Interviewer: The target is a C-type lysozyme inhibitor domain-containing protein.

Target sequence: MKNCLMVAAALLTLSGCGLMSHSDPQQIETLHYTCGTMPLTVKLDNPQQQVSLILDGKPLTLKQQVAASGTRYSDGNYVFWSKGDGAFIERNDKIIIDDCQLQSGR

Starting binder: PKNFSEEEIKEIIKKFKELSRKNAEKNGIKPLEYSDEELFKIIIEGAKSERRKAKKFLDEEFLELFNSILN

Predicted starting complex, target first:
Amino acid sequence: MKNCLMVAAALLTLSGCGLMSHSDPQQIETLHYTCGTMPLTVKLDNPQQQVSLILDGKPLTLKQQVAASGTRYSDGNYVFWSKGDGAFIERNDKIIIDDCQLQSGR
Amino acid sequence: PKNFSEEEIKEIIKKFKELSRKNAEKNGIKPLEYSDEELFKIIIEGAKSERRKAKKFLDEEFLELFNSILN
């Protein structure tokens, strides 16, 4: 039990202590999904309450919508909806991309 | 099925706001602030369209709210 306290200090170098004193980039996260075999990169912008992604070469900016389950973003035509590590994309009330799984755990 | 009283509409909105706030905290995102008018439109659109395939992500409490709306 006493030896556990000495290990915790060694991980601070990876945390990027200097970056932690600045919260600016921490508000925007890049999330990497795989939808079947298709990679999907989603930029989460919590201060702007939106996500950005490129779908089939088309840049999309989707605004956060109220949801009772998961997190949901839309521009009126497209929806990006995630819950836990799973997500899907709709267009015009139809799921067009299914079975997205978040790849980077943190 | 669409003839809700004003009091029923307010209760639906209140319930949905409560669920969505809890949900936003659970997911580590900032709760949204909608006007009651915008929020009610979102609730009704969700209920009418069903978003049948989005049901994979719906909680049972939210489904009960939808059922009370669609009555």

Designer: Every structure and outcome here reflects a computed view of the interface, not a laboratory measurement.

Interviewer: If the binder carried G46->N/R51->G, would it bind more strongly?

Designer: No, predicted binding stays about the same. Helix 2 gains an amide and helix 3 loses a positive charge, but neither this variant nor the start settles into a reliable pose. The start remains our template, the best design so far.

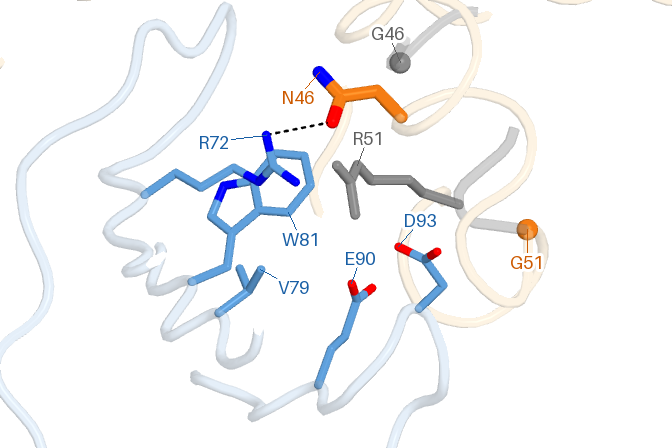
G46->N/R51->G near target R72, W81, E90 and D93, with old side chains gray, new ones orange and target residues blue. Each close-up shows one of several predicted models, with close polar atoms joined by dashes; the text counts only contacts that most of the models share.

Interviewer: What affinity change is expected for K30->F?

Designer: None to speak of. With an aromatic ring replacing this loop lysine, the binder's placement remains uncertain.

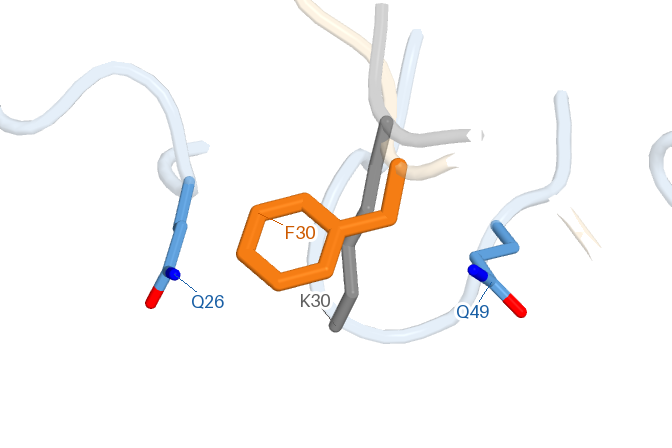
K30->F with target Q26 and Q49.

Interviewer: Does P31->Y/L39->K/R51->K reduce the binder's hold?

Designer: No, the modelled hold is unaffected. These swaps span a loop and helices 2 and 3, and still give no dependable contacts to interpret.

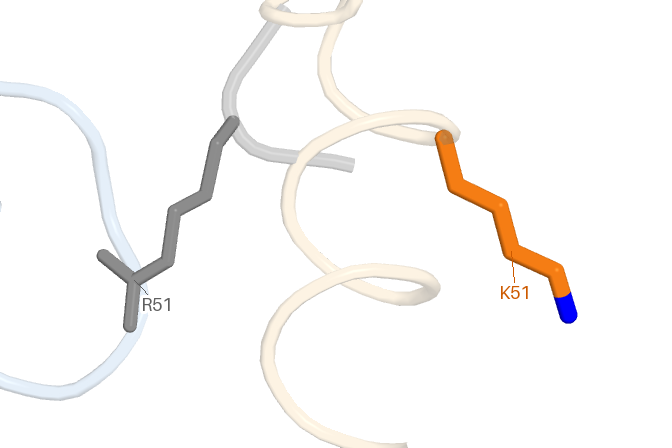
R51->K, with the old binder laid onto the new pose and no target residue near enough to draw.

Interviewer: Tell me what P31->I/G46->N does to affinity.

Designer: It raises predicted affinity, and both swaps enter the template. A defined pose appears, with binder N46 against target W81, offering a surface glycine lacks. Binder I31 makes no lasting contact, though removing proline may free its loop. Neither swap can take sole credit.

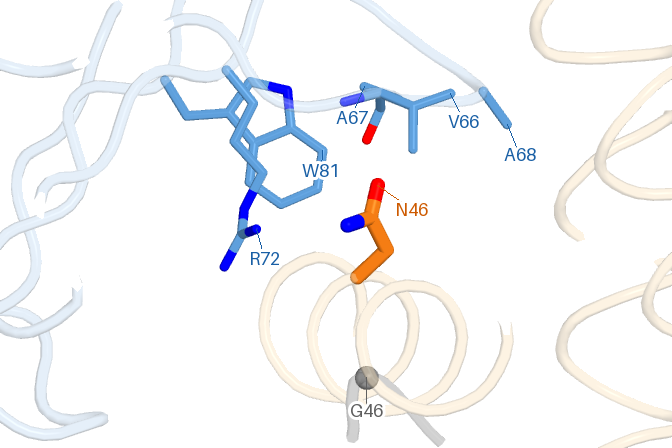
G46->N with target V66, A67, A68, R72 and W81.

Interviewer: Would R51->G/F62->K/L65->F strengthen binding?

Designer: No, computed binding is about level, so the template stays. In helix 4, binder K62 touches target A68 and S69, where phenylalanine met only A68. Binder positions 51 and 65 make no stable contact before or after.

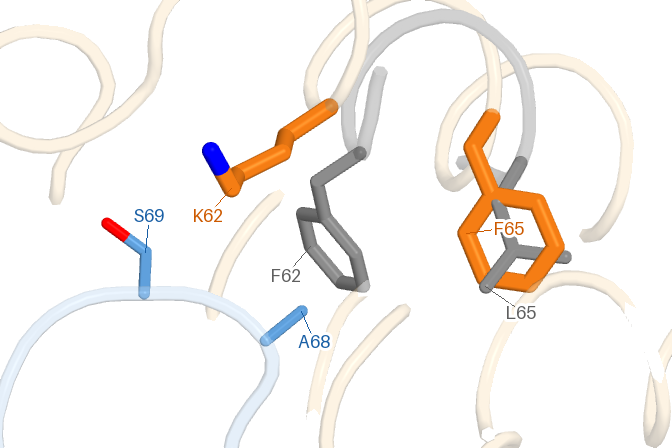
F62->K/L65->F with target A68 and S69.

Interviewer: What change is expected from F62->K alone?

Designer: Essentially none. The lysine again reaches target S69. Binder S49 and E50 gain hydrogen bonds, while binder N46 and F57 stop resting on target W81, so gains and losses may cancel.

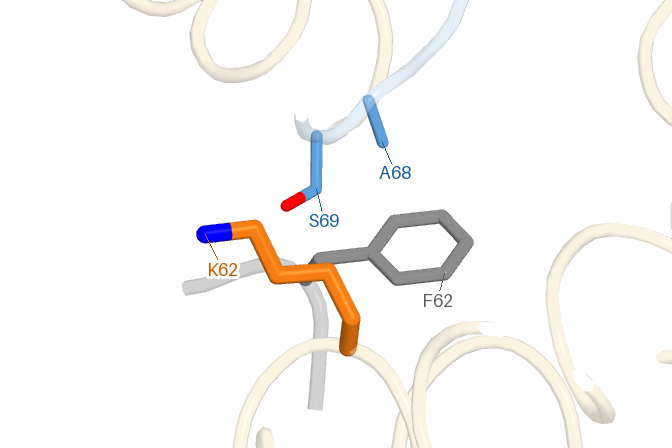
F62->K beside target A68 and S69.

Interviewer: Does E45->I loosen the hold?

Designer: No, the predicted hold is much the same. Binder E45, in helix 2, forms a salt bridge with target R72 that isoleucine cannot make. That pairing appears dispensable, but the swap is not kept.

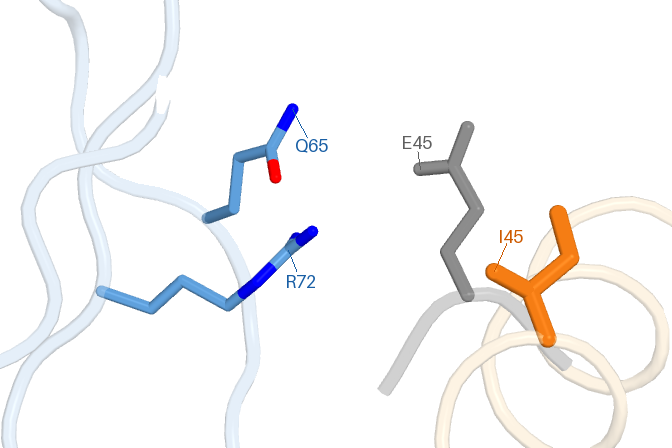
E45->I with target Q65 and R72.

Interviewer: Tell me how K30->F/F62->K/L65->F affects affinity.

Designer: It raises computed affinity, and all three join the template. Binder K62 now hydrogen-bonds to target S69 and the A68 backbone, which phenylalanine's ring cannot do. Binder F30 keeps lysine's contacts with target Q49 and Q64, while binder F65 has no steady partner. Binder Y34 and N46 also gain hydrogen bonds, to the target's V66 backbone and Q65 respectively. Each swap appeared in an earlier neutral round, so the benefit seems to depend on context.

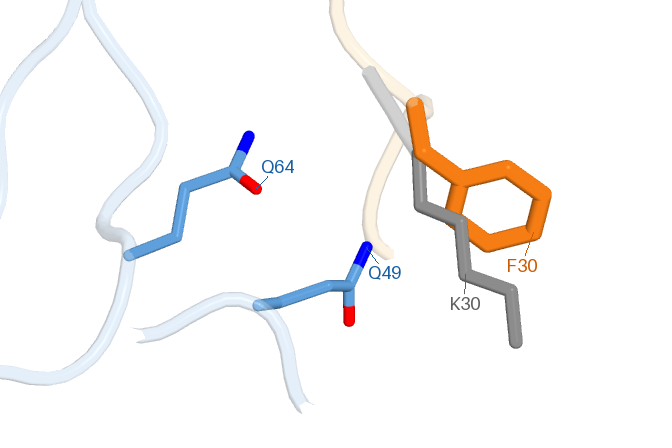
K30->F with target Q49 and Q64.

Interviewer: If the binder carried I29->W/K62->R, would binding get stronger?

Designer: No, it is predicted to weaken. At binder loop position 29, contact moves from target T71 to Q49. Binder R62 keeps the bond to the target's A68 backbone but loses the one to S69. Either the bulkier ring or arginine's different geometry could be responsible.

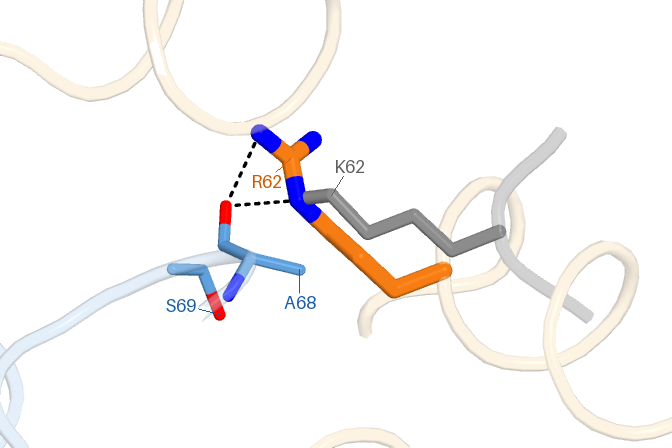
K62->R with target A68 and S69.

Interviewer: What is the expected affinity change for K62->T?

Designer: A decrease. Threonine still touches target A68 but makes neither of lysine's hydrogen bonds. Although polar, it is probably too short to reach those partners.

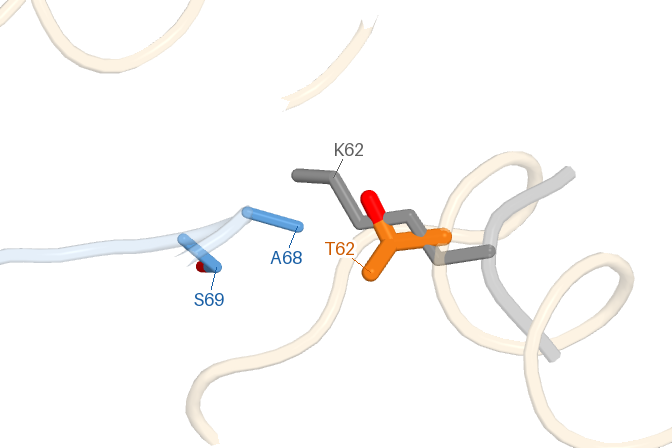
K62->T with target A68 and S69.

Interviewer: Does N46->Y reduce the hold?

Designer: Yes, the modelled hold is reduced. Asparagine hydrogen-bonds to target Q65 and R72. Tyrosine instead lies against target A67, A68, R72 and W81 and bonds to the A68 backbone. Meanwhile, binder F16 and Y34 lose contacts with that target loop, suggesting the large ring disturbs the surrounding fit.

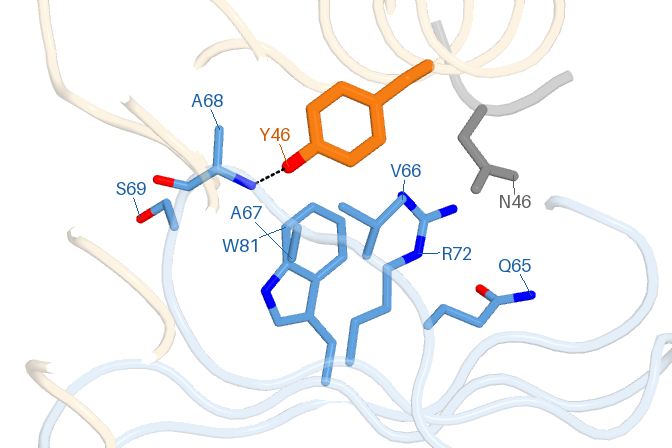
N46->Y with target Q65, A67, A68, R72 and W81.

Interviewer: Tell me what F16->Y/E50->Q/R52->K does to affinity.

Designer: It lowers predicted affinity sharply, and no reliable pose remains. In the template, F16 in helix 1 covers target V66 through A68. In helix 3, binder E50 bonds to the target's A68 backbone, and binder R52 forms salt bridges with target E90 and D93. These conservative-looking swaps alter all three sites, so the blame cannot be assigned.

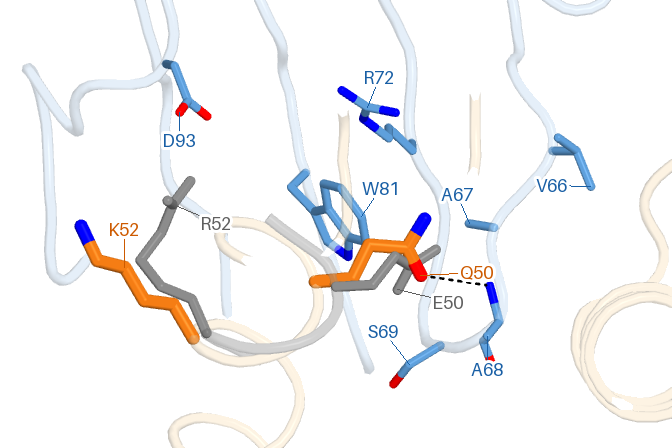
E50->Q/R52->K with target residues including A67, A68, W81 and D93.

Interviewer: Would E50->D/R52->G make binding stronger?

Designer: No, computed binding is far weaker. Both positions lose their target contacts. Aspartate keeps glutamate's charge but may fall short of target A68, and glycine offers no charge to target E90 and D93. A new salt bridge from binder K53 to target D98 apparently cannot compensate.

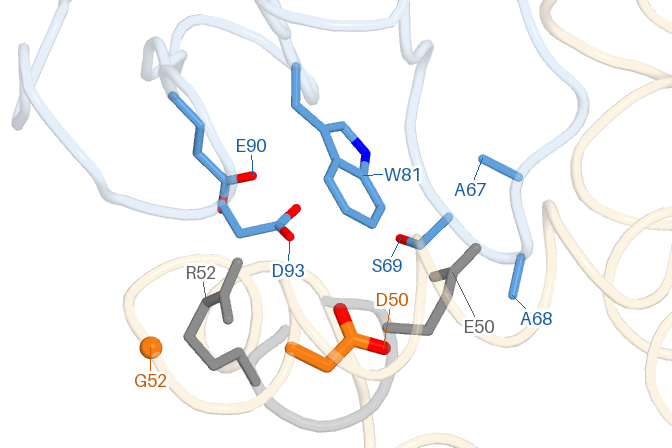
E50->D/R52->G with target A67, A68, E90 and D93.

Interviewer: What change is expected for K62->F?

Designer: A decrease. Restoring phenylalanine keeps contact with target A68 but removes the hydrogen bonds to that loop. As with threonine, this suggests the present template benefits from lysine's long reach and hydrogen-bonding tip.

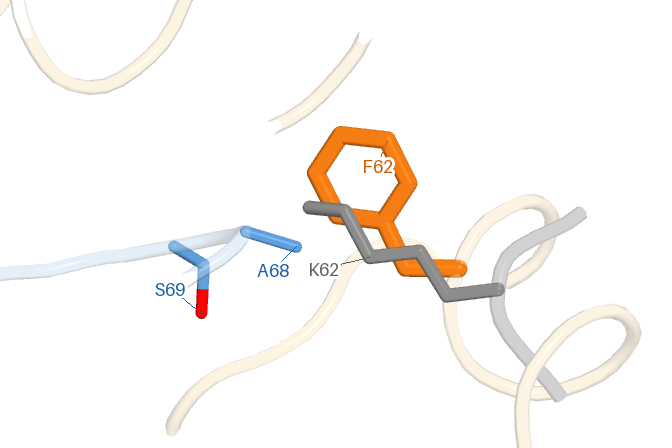
K62->F with target A68 and S69.

Interviewer: Does R52->K weaken the hold?

Designer: Yes, the predicted hold weakens. Lysine stays positive yet loses the salt bridges to target E90 and D93. Arginine's broad guanidinium group probably spans the two acids better.

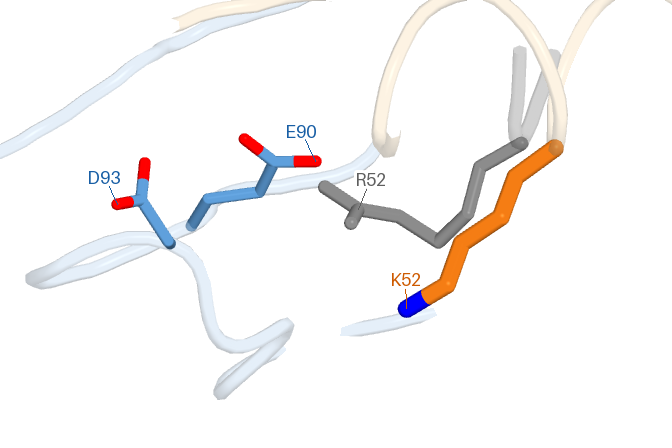
R52->K with target E90 and D93.

Interviewer: Tell me what R51->G alone does to affinity.

Designer: It raises modelled affinity greatly, giving a new template. Binder R51 had no consistent partner, whereas the G51 backbone hydrogen-bonds to target E90. The pose shifts: binder N27 and G28 gain bonds to target G70 and Q49, while binder F30 loses its backbone bond to target Q64. Glycine's size or flexibility may permit a closer approach. Earlier combinations containing it were neutral, so it probably needs the rest of this template.

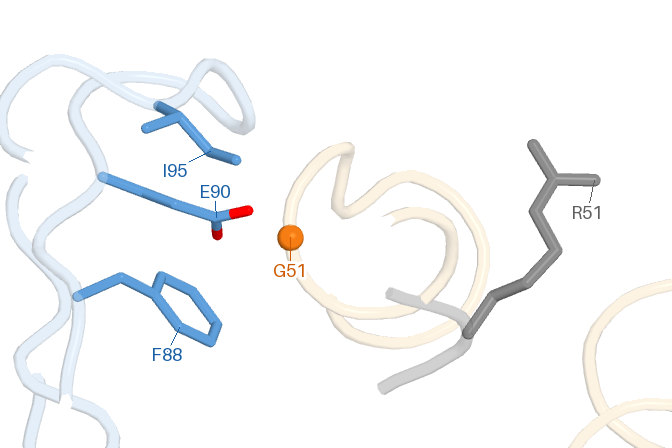
R51->G with target F88, E90 and I95, the old binder laid onto the new pose.

Interviewer: If the binder carried K48->G/G51->R, would binding strengthen?

Designer: No, it is predicted to weaken greatly. Binder position 48, in helix 2, loses contact with target D93, position 51 loses its bond to target E90, and the pose moves again. That fits a preference for glycine at 51, though K48->G may contribute.

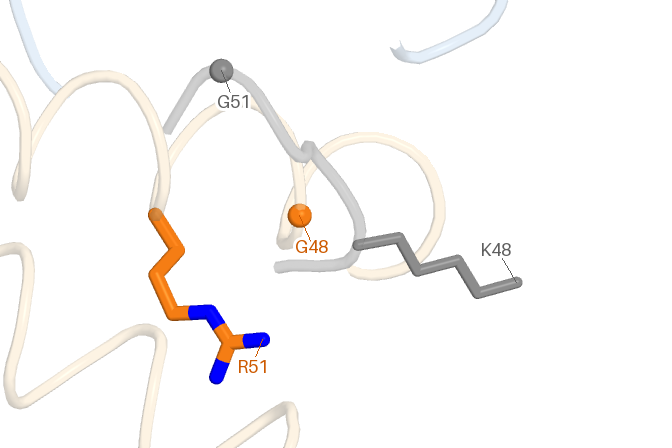
K48->G/G51->R, with the old binder laid onto the new pose and no target residue near enough to draw.

Interviewer: Which design is best overall?

Designer: The template carrying K30->F/P31->I/G46->N/R51->G/F62->K/L65->F. Its interface is confidently modelled, and its predicted binding is far better than the start's.

Final binder: PKNFSEEEIKEIIKKFKELSRKNAEKNGIFILEYSDEELFKIIIENAKSEGRKAKKFLDEEKLEFFNSILN

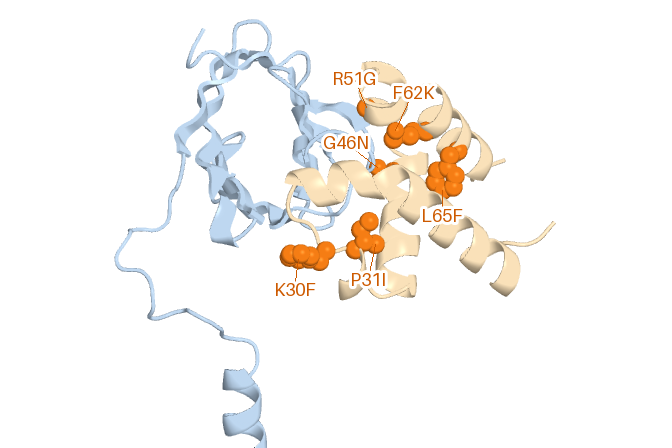
The final complex, with the target pale blue, the binder pale orange and side chains that differ from the start as orange spheres.

Interviewer: What does this target want from a binder?

Designer: The predictions favor surrounding the target's V66 to G70 loop with hydrophobic side chains and hydrogen-bond donors. Binder F16, I29, I31 and Y34 cover target V66, binder L58 and K62 meet target A68, and binder N23, N27 and Y34 bond to the loop's backbone. Nearby, the binder's aromatic F57 lies against target W81 and F88.

The target's acidic patches take polar partners. Binder S49 and the backbones of E50 and G51 bond to target E90, while binder K55 pairs with target D98 and D99.

On the binder, the predictions favor glycine at 51, a compact amide at 46 and lysine at 62. They disfavor tyrosine at 46, threonine or phenylalanine at 62, lysine at 52, and shortening 50 and 52 together. Those warnings come from before the pose shift, however, and binder R52's salt bridges and K62's hydrogen bonds are absent from the final interface, so they may not carry over fully.